Engineer: The target is a glutaredoxin family protein from an unclassified Saccharopolyspora.

Target sequence: MSEQPGSGHAVTVLVREQCHLCDEAVAAVREICSELGARCTTEDVDADAEQRAEYGDRVPVILVDGAEHGFWKVEPARLRAALQR

Starting binder: GPMSDFMDATFKLLGKEAVDVAHKFLIVIRENRGKSEEEIRRKAREVMREELGEEKLREFAEAFKKLAEEVESEDVRKLAEMMAEVLEEALREQ

Predicted complex (target, then binder):
Amino acid sequence: MSEQPGSGHAVTVLVREQCHLCDEAVAAVREICSELGARCTTEDVDADAEQRAEYGDRVPVILVDGAEHGFWKVEPARLRAALQR
Amino acid sequence: GPMSDFMDATFKLLGKEAVDVAHKFLIVIRENRGKSEEEIRRKAREVMREELGEEKLREFAEAFKKLAEEVESEDVRKLAEMMAEVLEEALREQ
């Protein structure tokens, strides 16, 4: 059983170490993903030079199915809507 | 980078409501990259007036002034100062 019934979507939060806002964003995203049956993962933006260059000034970044959804602030209604399509 | 650091400093020192306001401010800056500083400030004032009443404009203007005094990063300090100034200007035009 590798997938849950529900959304079928995956959310990635790009984060940085010692980023308190990132921790807040991860907690919010995990709660929404658990509610809707979506997969949630985190990735360290500094582990990859291209990710750091593209996203390092925008962490936390929220990607839905690999596409940029939002950054700095989690918008719960907008994220739920994306995960229910 | 300076925007992400500003947002994290805002969260740590001022809390989540201030993050909401700072997010709108930084979005204006990013969306109007390349325009004059005067035009960017004008648009930021419009957004702040649309989103905040007089009491909140005053509260956050003071809060971001304090943030600017507390941070060590020059880049973060400049963003906090600009935000405080924009909020004060929006308050004066109420």
């Amino acid at each position: 059983m590798s997938e849950q019934p529900g959304s079928g979507h995956a959310v990635t939060v790009l984060v940085r170490e010692q980023c308190h806002l990132c921790d807040e964003a991860v907690a919010a995203v995990r709660e929404i993903c658990s509610e809707l049956g979506a997969r949630c993962t985190t990735e360290d933006v500094d582990a990859d030079a291209e990710q750091r260059a593209e996203y390092g000034d925008r962490v936390p970044v929220i990607l839905v199915d690999g596409a940029e959804h939002g950054f700095w602030k989690v918008e719960p209604a907008r994220l739920r809507a994306a995960l229910q399509r | 980078g300076p925007m992400s650091d500003f947002m994290d400093a805002t969260f740590k020192l001022l809390g989540k409501e201030a993050v909401d306001v700072a997010h709108k401010f930084l979005i204006v800056i990013r969306e109007n990259r390349g325009k004059s500083e005067e035009e960017i400030r004008r648009k930021a004032r419009e957004v702040m007036r649309e989103e905040l009443g007089e009491e909140k404009l005053r509260e956050f203007a003071e809060a971001f002034k304090k943030l600017a005094e507390e941070v060590e990063s020059e880049d973060v300090r400049k963003l906090a100062e600009m935000m405080a100034e924009v909020l004060e200007e929006a308050l004066r035009e109420q």

Analyst: All structures and binding outcomes here are computed predictions, not measurements.

Engineer: Does the first step, binder edits K12R and I29V, enhance predicted affinity?

Analyst: Yes, and this becomes the baseline. In helix 1, arginine rests against target H20 as lysine did, while position 29 in helix 2 has no steady target contact either way. Binder R30 loses touch with target W72. These contacts don't explain the gain.

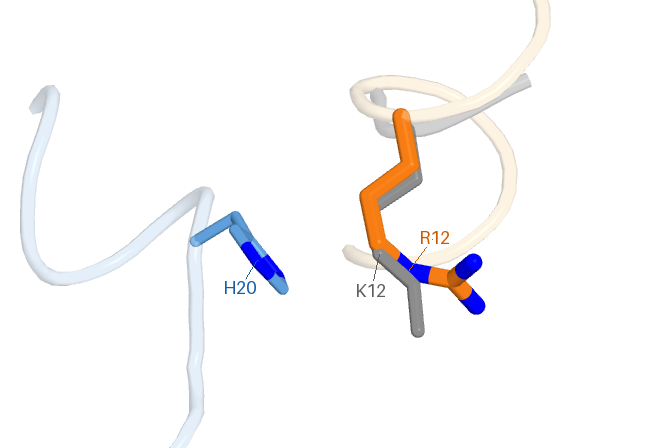
K12R beside target H20, with the old side chain gray, the new one orange and target residues blue. Here and below, any dashes link polar atoms that lie close in one sampled model; the text follows the consensus of the predictions, so the two can differ.

Engineer: With S4G and H23Q, is modelled binding more or less avid?

Analyst: Far less avid. Binder S4, in helix 1, hydrogen-bonds to the target's D57–V59 loop backbone and to W72. Glycine keeps only its backbone bonds to D57. In helix 2, glutamine retains histidine's bond to the target F71 backbone but loses contact with K73. Losing the serine hydroxyl is a plausible cause, though neither edit is isolated.

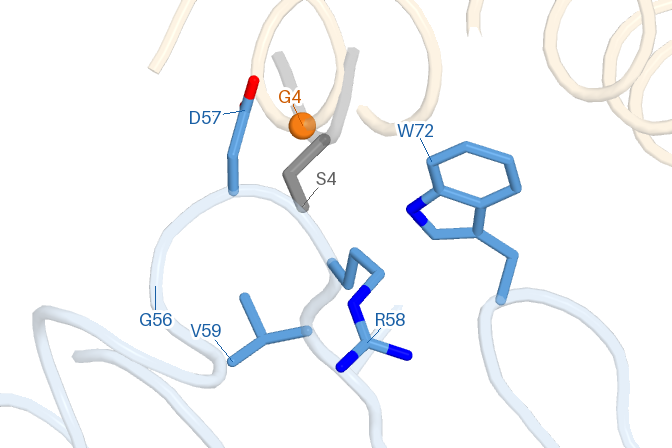
S4G with target G56–V59 and W72.

Engineer: Do S4P and D8F favour or disfavour binding?

Analyst: They strongly disfavour predicted binding, and the complex cannot be placed reliably. Binder D8, in helix 1, had accepted hydrogen bonds from the backbone of target H20 and L21, which phenylalanine cannot do. Proline lacks both serine's hydroxyl and its backbone NH, so both polar anchors are probably disrupted.

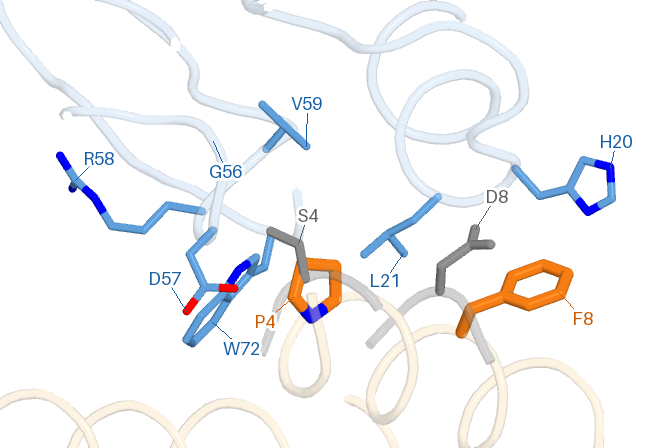
S4P and D8F with target H20, L21, G56–V59 and W72.

Engineer: Following S4F and K16N, how does the binder compare with the baseline?

Analyst: It is predicted to bind much worse. Phenylalanine reaches target R16, C19 and V59 but forfeits serine's side-chain bonds, and binder D8 loses its bonds too. The bulky ring may be displacing helix 1. In helix 2, asparagine reduces a salt bridge with target E24 to a hydrogen bond.

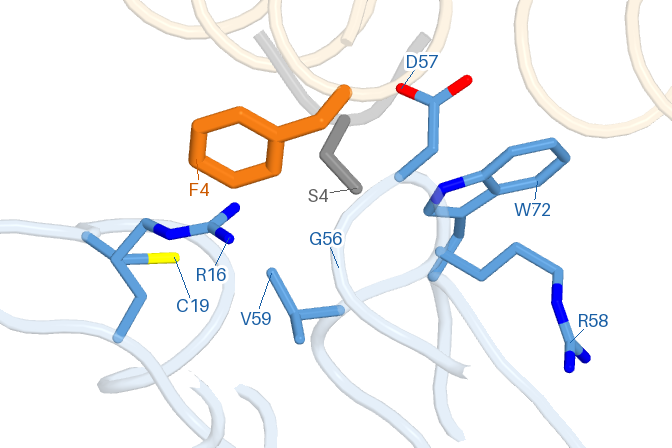
S4F with target R16, C19, G56–V59 and W72.

Engineer: Are D8E and L26F together affinity-enhancing, reducing or neutral?

Analyst: Affinity-reducing, by prediction. Glutamate keeps the backbone bonds to target H20 and L21 and adds one to H20's side chain. Phenylalanine, in helix 2, touches target F71 as well as W72. However, binder S4 loses its bond to W72, so the larger side chains may disturb the fit.

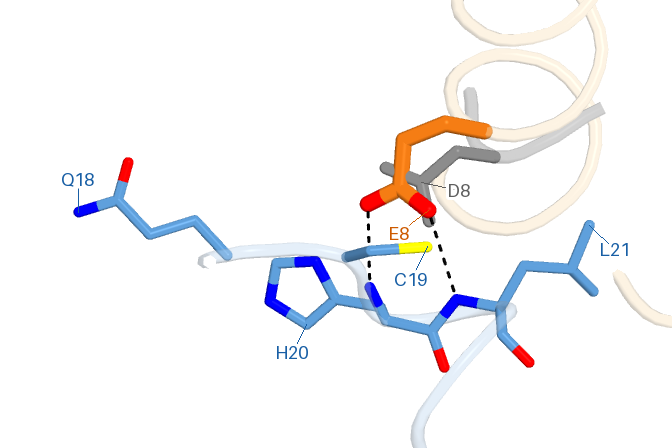
D8E with target Q18–L21.

Engineer: Do P2R and L26I enhance predicted affinity?

Analyst: No, they diminish it. Near the start of helix 1, proline only grazed target D57, whereas arginine bonds to it through the backbone. Isoleucine still meets target W72, and binder D20 loses some contact with target K73. Isoleucine's branching may suit the helix less well, but the contacts give no clear cause.

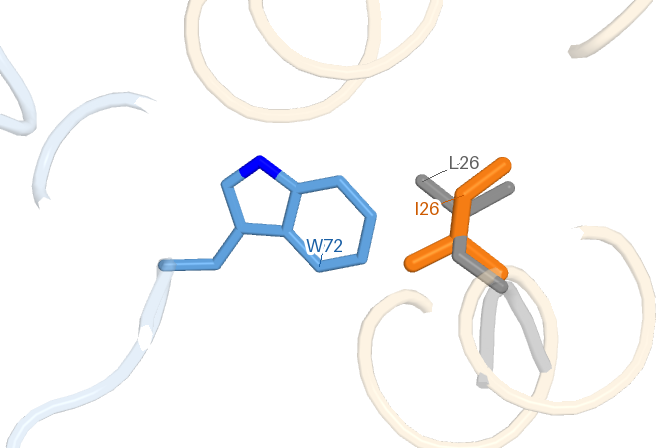
L26I with target W72.

Engineer: Is modelled binding more or less avid with I27R and R30K?

Analyst: Less avid. In helix 2, arginine gives up isoleucine's nonpolar contact with target F71, and binder H23 loses its bond to that residue's backbone. Lysine reaches F71 but still holds a positive charge near target R58. This aromatic patch beside an arginine seems a poor home for cations.

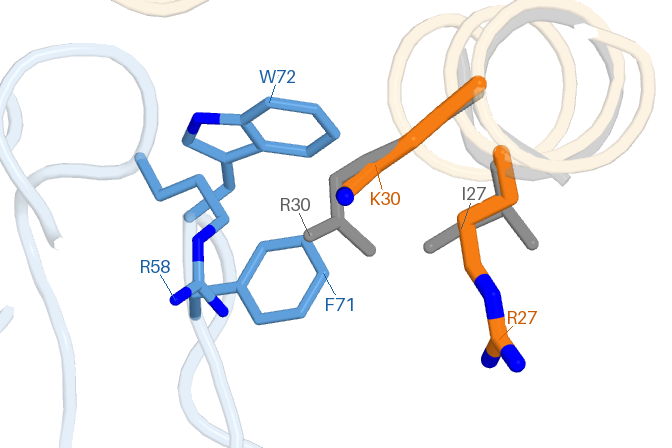
I27R and R30K with target R58, F71 and W72.

Engineer: Do V21I and R58E, both in the binder, favour or disfavour binding?

Analyst: Neither, in the predictions, so the baseline stays. These positions, in helices 2 and 4, have no lasting target contact before or after, which probably explains why even a charge reversal is tolerated.

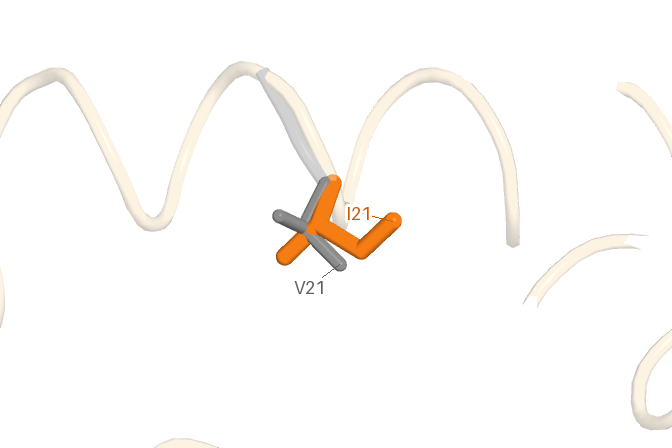
V21I, with no target residue near enough to draw.

Engineer: How does the binder compare following L26M and R30Y?

Analyst: It is predicted to bind better, and both edits join the baseline. Methionine keeps leucine's contact with target W72. Tyrosine removes the like-charge pairing with target R58, hydrogen-bonds to it instead, and lies against R58, F71 and W72. Binder I27 also reaches W72. Replacing repulsion with a polar-tipped ring plausibly helps, though methionine's share is unknown.

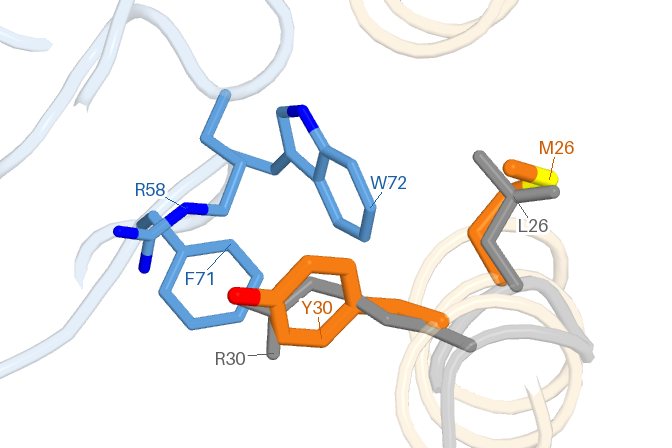
L26M and R30Y with target R58, F71 and W72.

Engineer: How would you categorise F11Y with D20S?

Analyst: Affinity-neutral in the model, so neither is kept. In helix 1, tyrosine covers target H20, L21 and E24 as phenylalanine did. In helix 2, serine touches target K73 without aspartate's salt bridge, suggesting that bridge is dispensable.

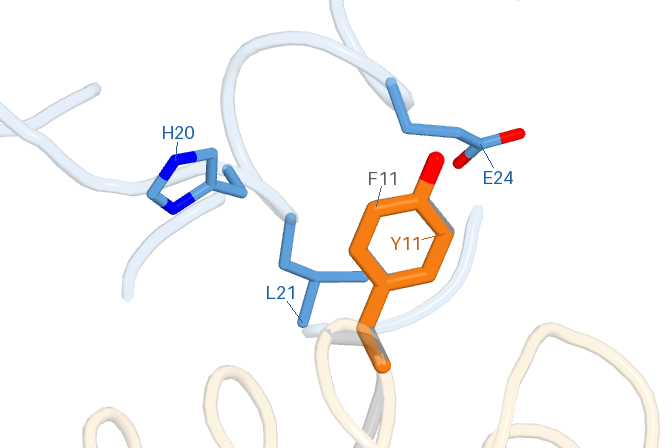
F11Y with target H20, L21 and E24.

Engineer: Do M3Y and D20S enhance predicted affinity?

Analyst: No, it is comparable. In helix 1, tyrosine preserves methionine's backbone bond to target D57 and its contact with D57 and W72, so another large side chain seems to serve. The bridge to target K73 again goes without evident cost.

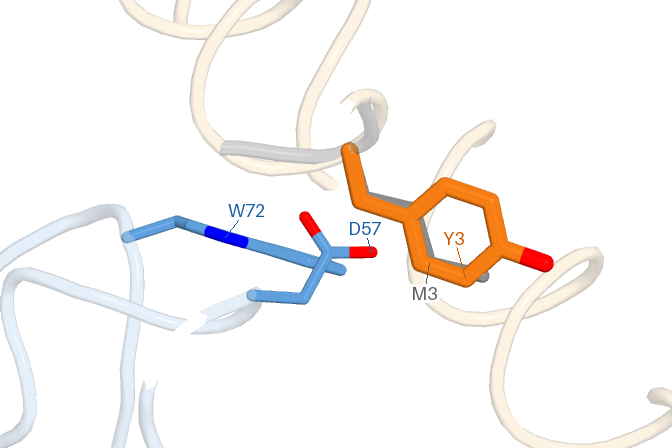
M3Y with target D57 and W72.

Engineer: Is modelled binding more or less avid with F11K and Y30M?

Analyst: Far less avid. Lysine gains a salt bridge with target E24 but abandons H20. Methionine touches the same target residues as tyrosine but loses the hydrogen bond to R58. Binder S4 also sheds bonds to target D57, R58 and W72. The new bridge apparently cannot compensate for removing both rings.

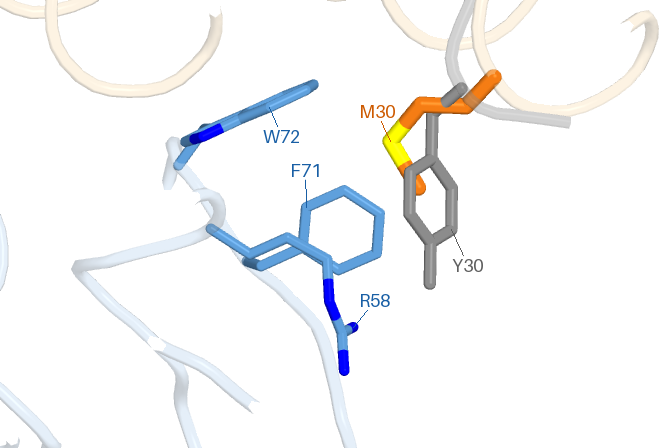
Y30M with target R58, F71 and W72.

Engineer: Do M3T and F11Y favour or disfavour binding?

Analyst: They disfavour predicted binding. Threonine adds hydrogen bonds to target D57 but no longer reaches W72, while tyrosine adds a bond to target E24. Binder S4 and Y30 lose their bonds to target W72 and R58, respectively. Since F11Y was tolerated earlier, the shorter side chain at position 3 is the likelier cause.

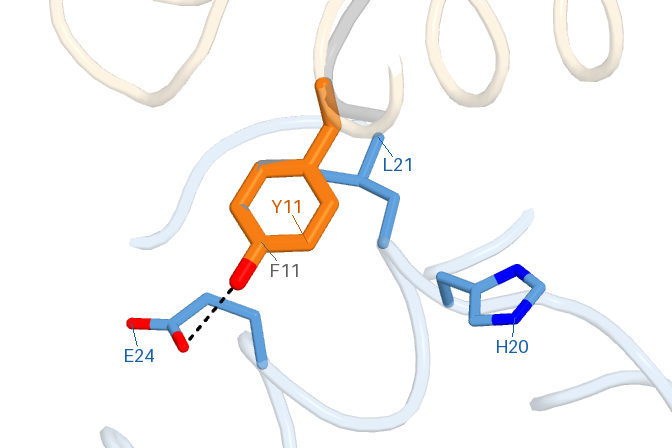
F11Y with target H20, L21 and E24.

Engineer: Following F11Y and H23Y, how does the binder compare?

Analyst: Predicted binding is comparable. Position 11 keeps its contacts. Tyrosine 23 loses histidine's bond to the target F71 backbone yet still lies against W72 and K73, so a ring there may matter more than that bond.

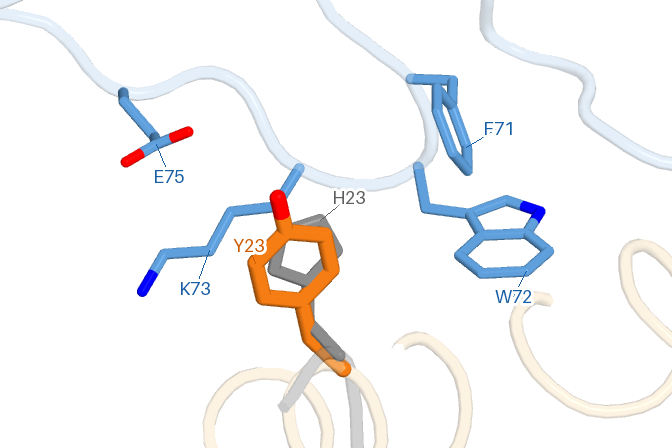
H23Y with target F71–K73 and E75.

Engineer: Which category fits G1S with F11Y?

Analyst: Affinity-neutral, as computed. Glycine, at the binder's N-terminus, only brushed the target. Serine hydrogen-bonds to target R16 and the G56 backbone, while position 11 keeps its usual neighbours. Bonds from a flexible chain end may be worth little.

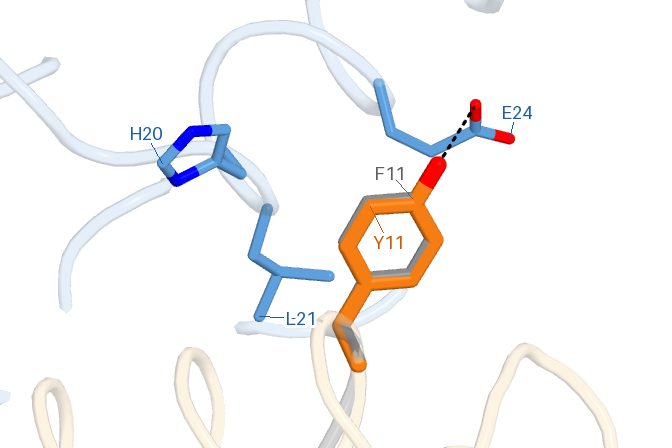
F11Y with target H20, L21 and E24.

Engineer: Do G1S and H23Y enhance predicted affinity?

Analyst: No, it is comparable. Serine again bonds to target R16, and tyrosine stays against W72 and K73 without bonding to F71. Binder S4 loses its bond to target W72, so that loss need not be costly by itself.

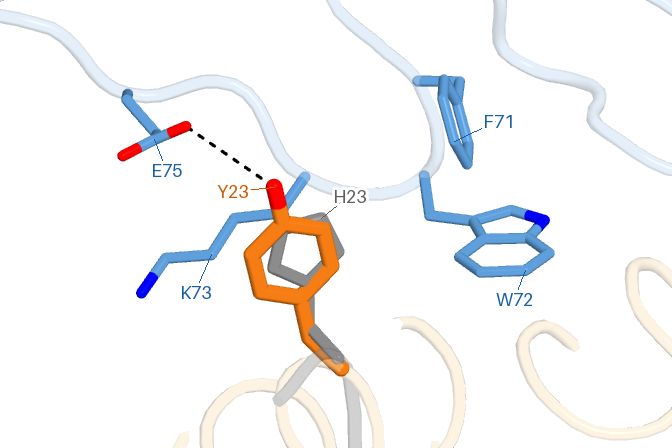
H23Y with target F71–K73 and E75.

Engineer: Is modelled binding more or less avid with M3Y and H23Y?

Analyst: About equally avid. Both tyrosines maintain contact with target W72, position 3 also with D57 and position 23 with K73, though the F71 bond goes. The rings seem to substitute without adding anything.

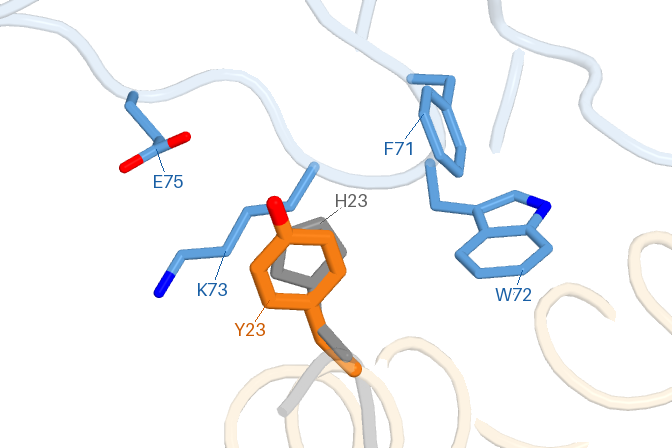
H23Y with target F71–K73 and E75.

Engineer: Do L13R and I27V favour or disfavour binding?

Analyst: Neither, by prediction. Position 13, in helix 1, makes no steady target contact with either residue. Valine loses target F71 and only skims W72, so isoleucine's full reach appears unnecessary in this baseline.

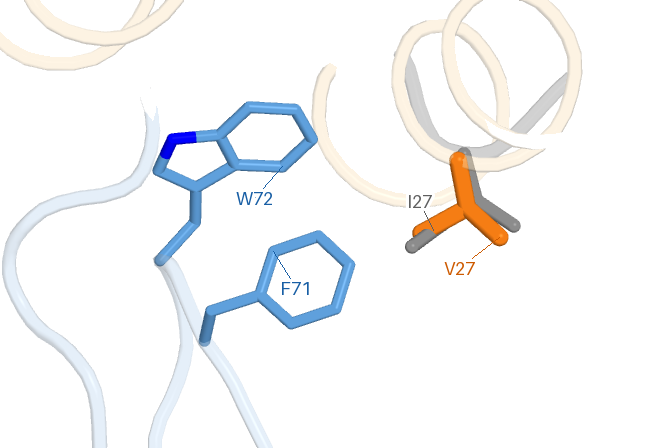
I27V with target F71 and W72.

Engineer: How does the binder compare following M3E and I27A?

Analyst: It is predicted to bind much worse. Glutamate still touches target W72 but puts a negative charge beside D57, and binder positions 3 and 4 both lose contacts with that aspartate. Alanine, like valine, only skims W72. Repulsion is therefore the likelier cause, although alanine may contribute.

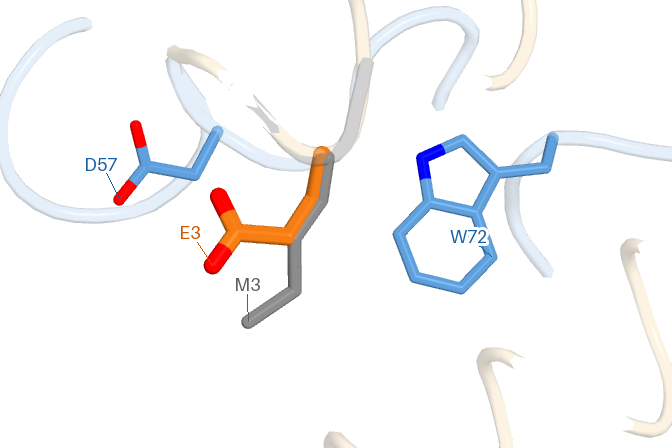
M3E with target D57 and W72.

Engineer: Which design is best overall?

Analyst: The baseline carrying K12R, L26M, I29V and R30Y, which has a confidently modelled interface and is predicted to bind better than the start.

Final binder: GPMSDFMDATFRLLGKEAVDVAHKFMIVVYENRGKSEEEIRRKAREVMREELGEEKLREFAEAFKKLAEEVESEDVRKLAEMMAEVLEEALREQ

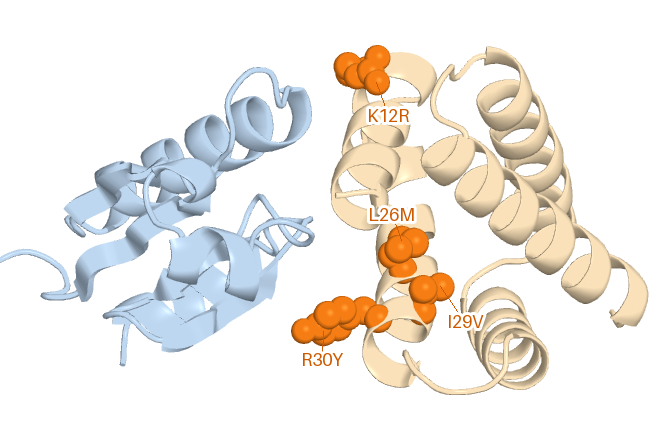
The final complex, with the target pale blue, the binder pale orange and side chains changed from the start as orange spheres.

Engineer: What does this target want from a binder?

Analyst: The predictions favour small polar anchors in helix 1: binder S4 for the target's D57–V59 loop, and D8 for the backbone of target H20 and L21. Position 3 suits a large uncharged side chain, methionine or tyrosine, spanning target D57 and W72. Position 11 suits an aromatic ring over target H20, L21 and E24.

In helix 2, they favour covering the target's F71–W72 patch with histidine or tyrosine at 23, methionine at 26, isoleucine or valine at 27, and tyrosine at 30, which also bonds to target R58. The salt bridge to target K73 looks optional.

Since the edits come in pairs, the cautions are inferences. Avoid replacing S4 or D8, shortening position 3, or removing the ring at 11. Keep negative charge away from target D57 and positive charge away from target R58, and don't expect extra hydrogen bonds alone to improve predicted binding.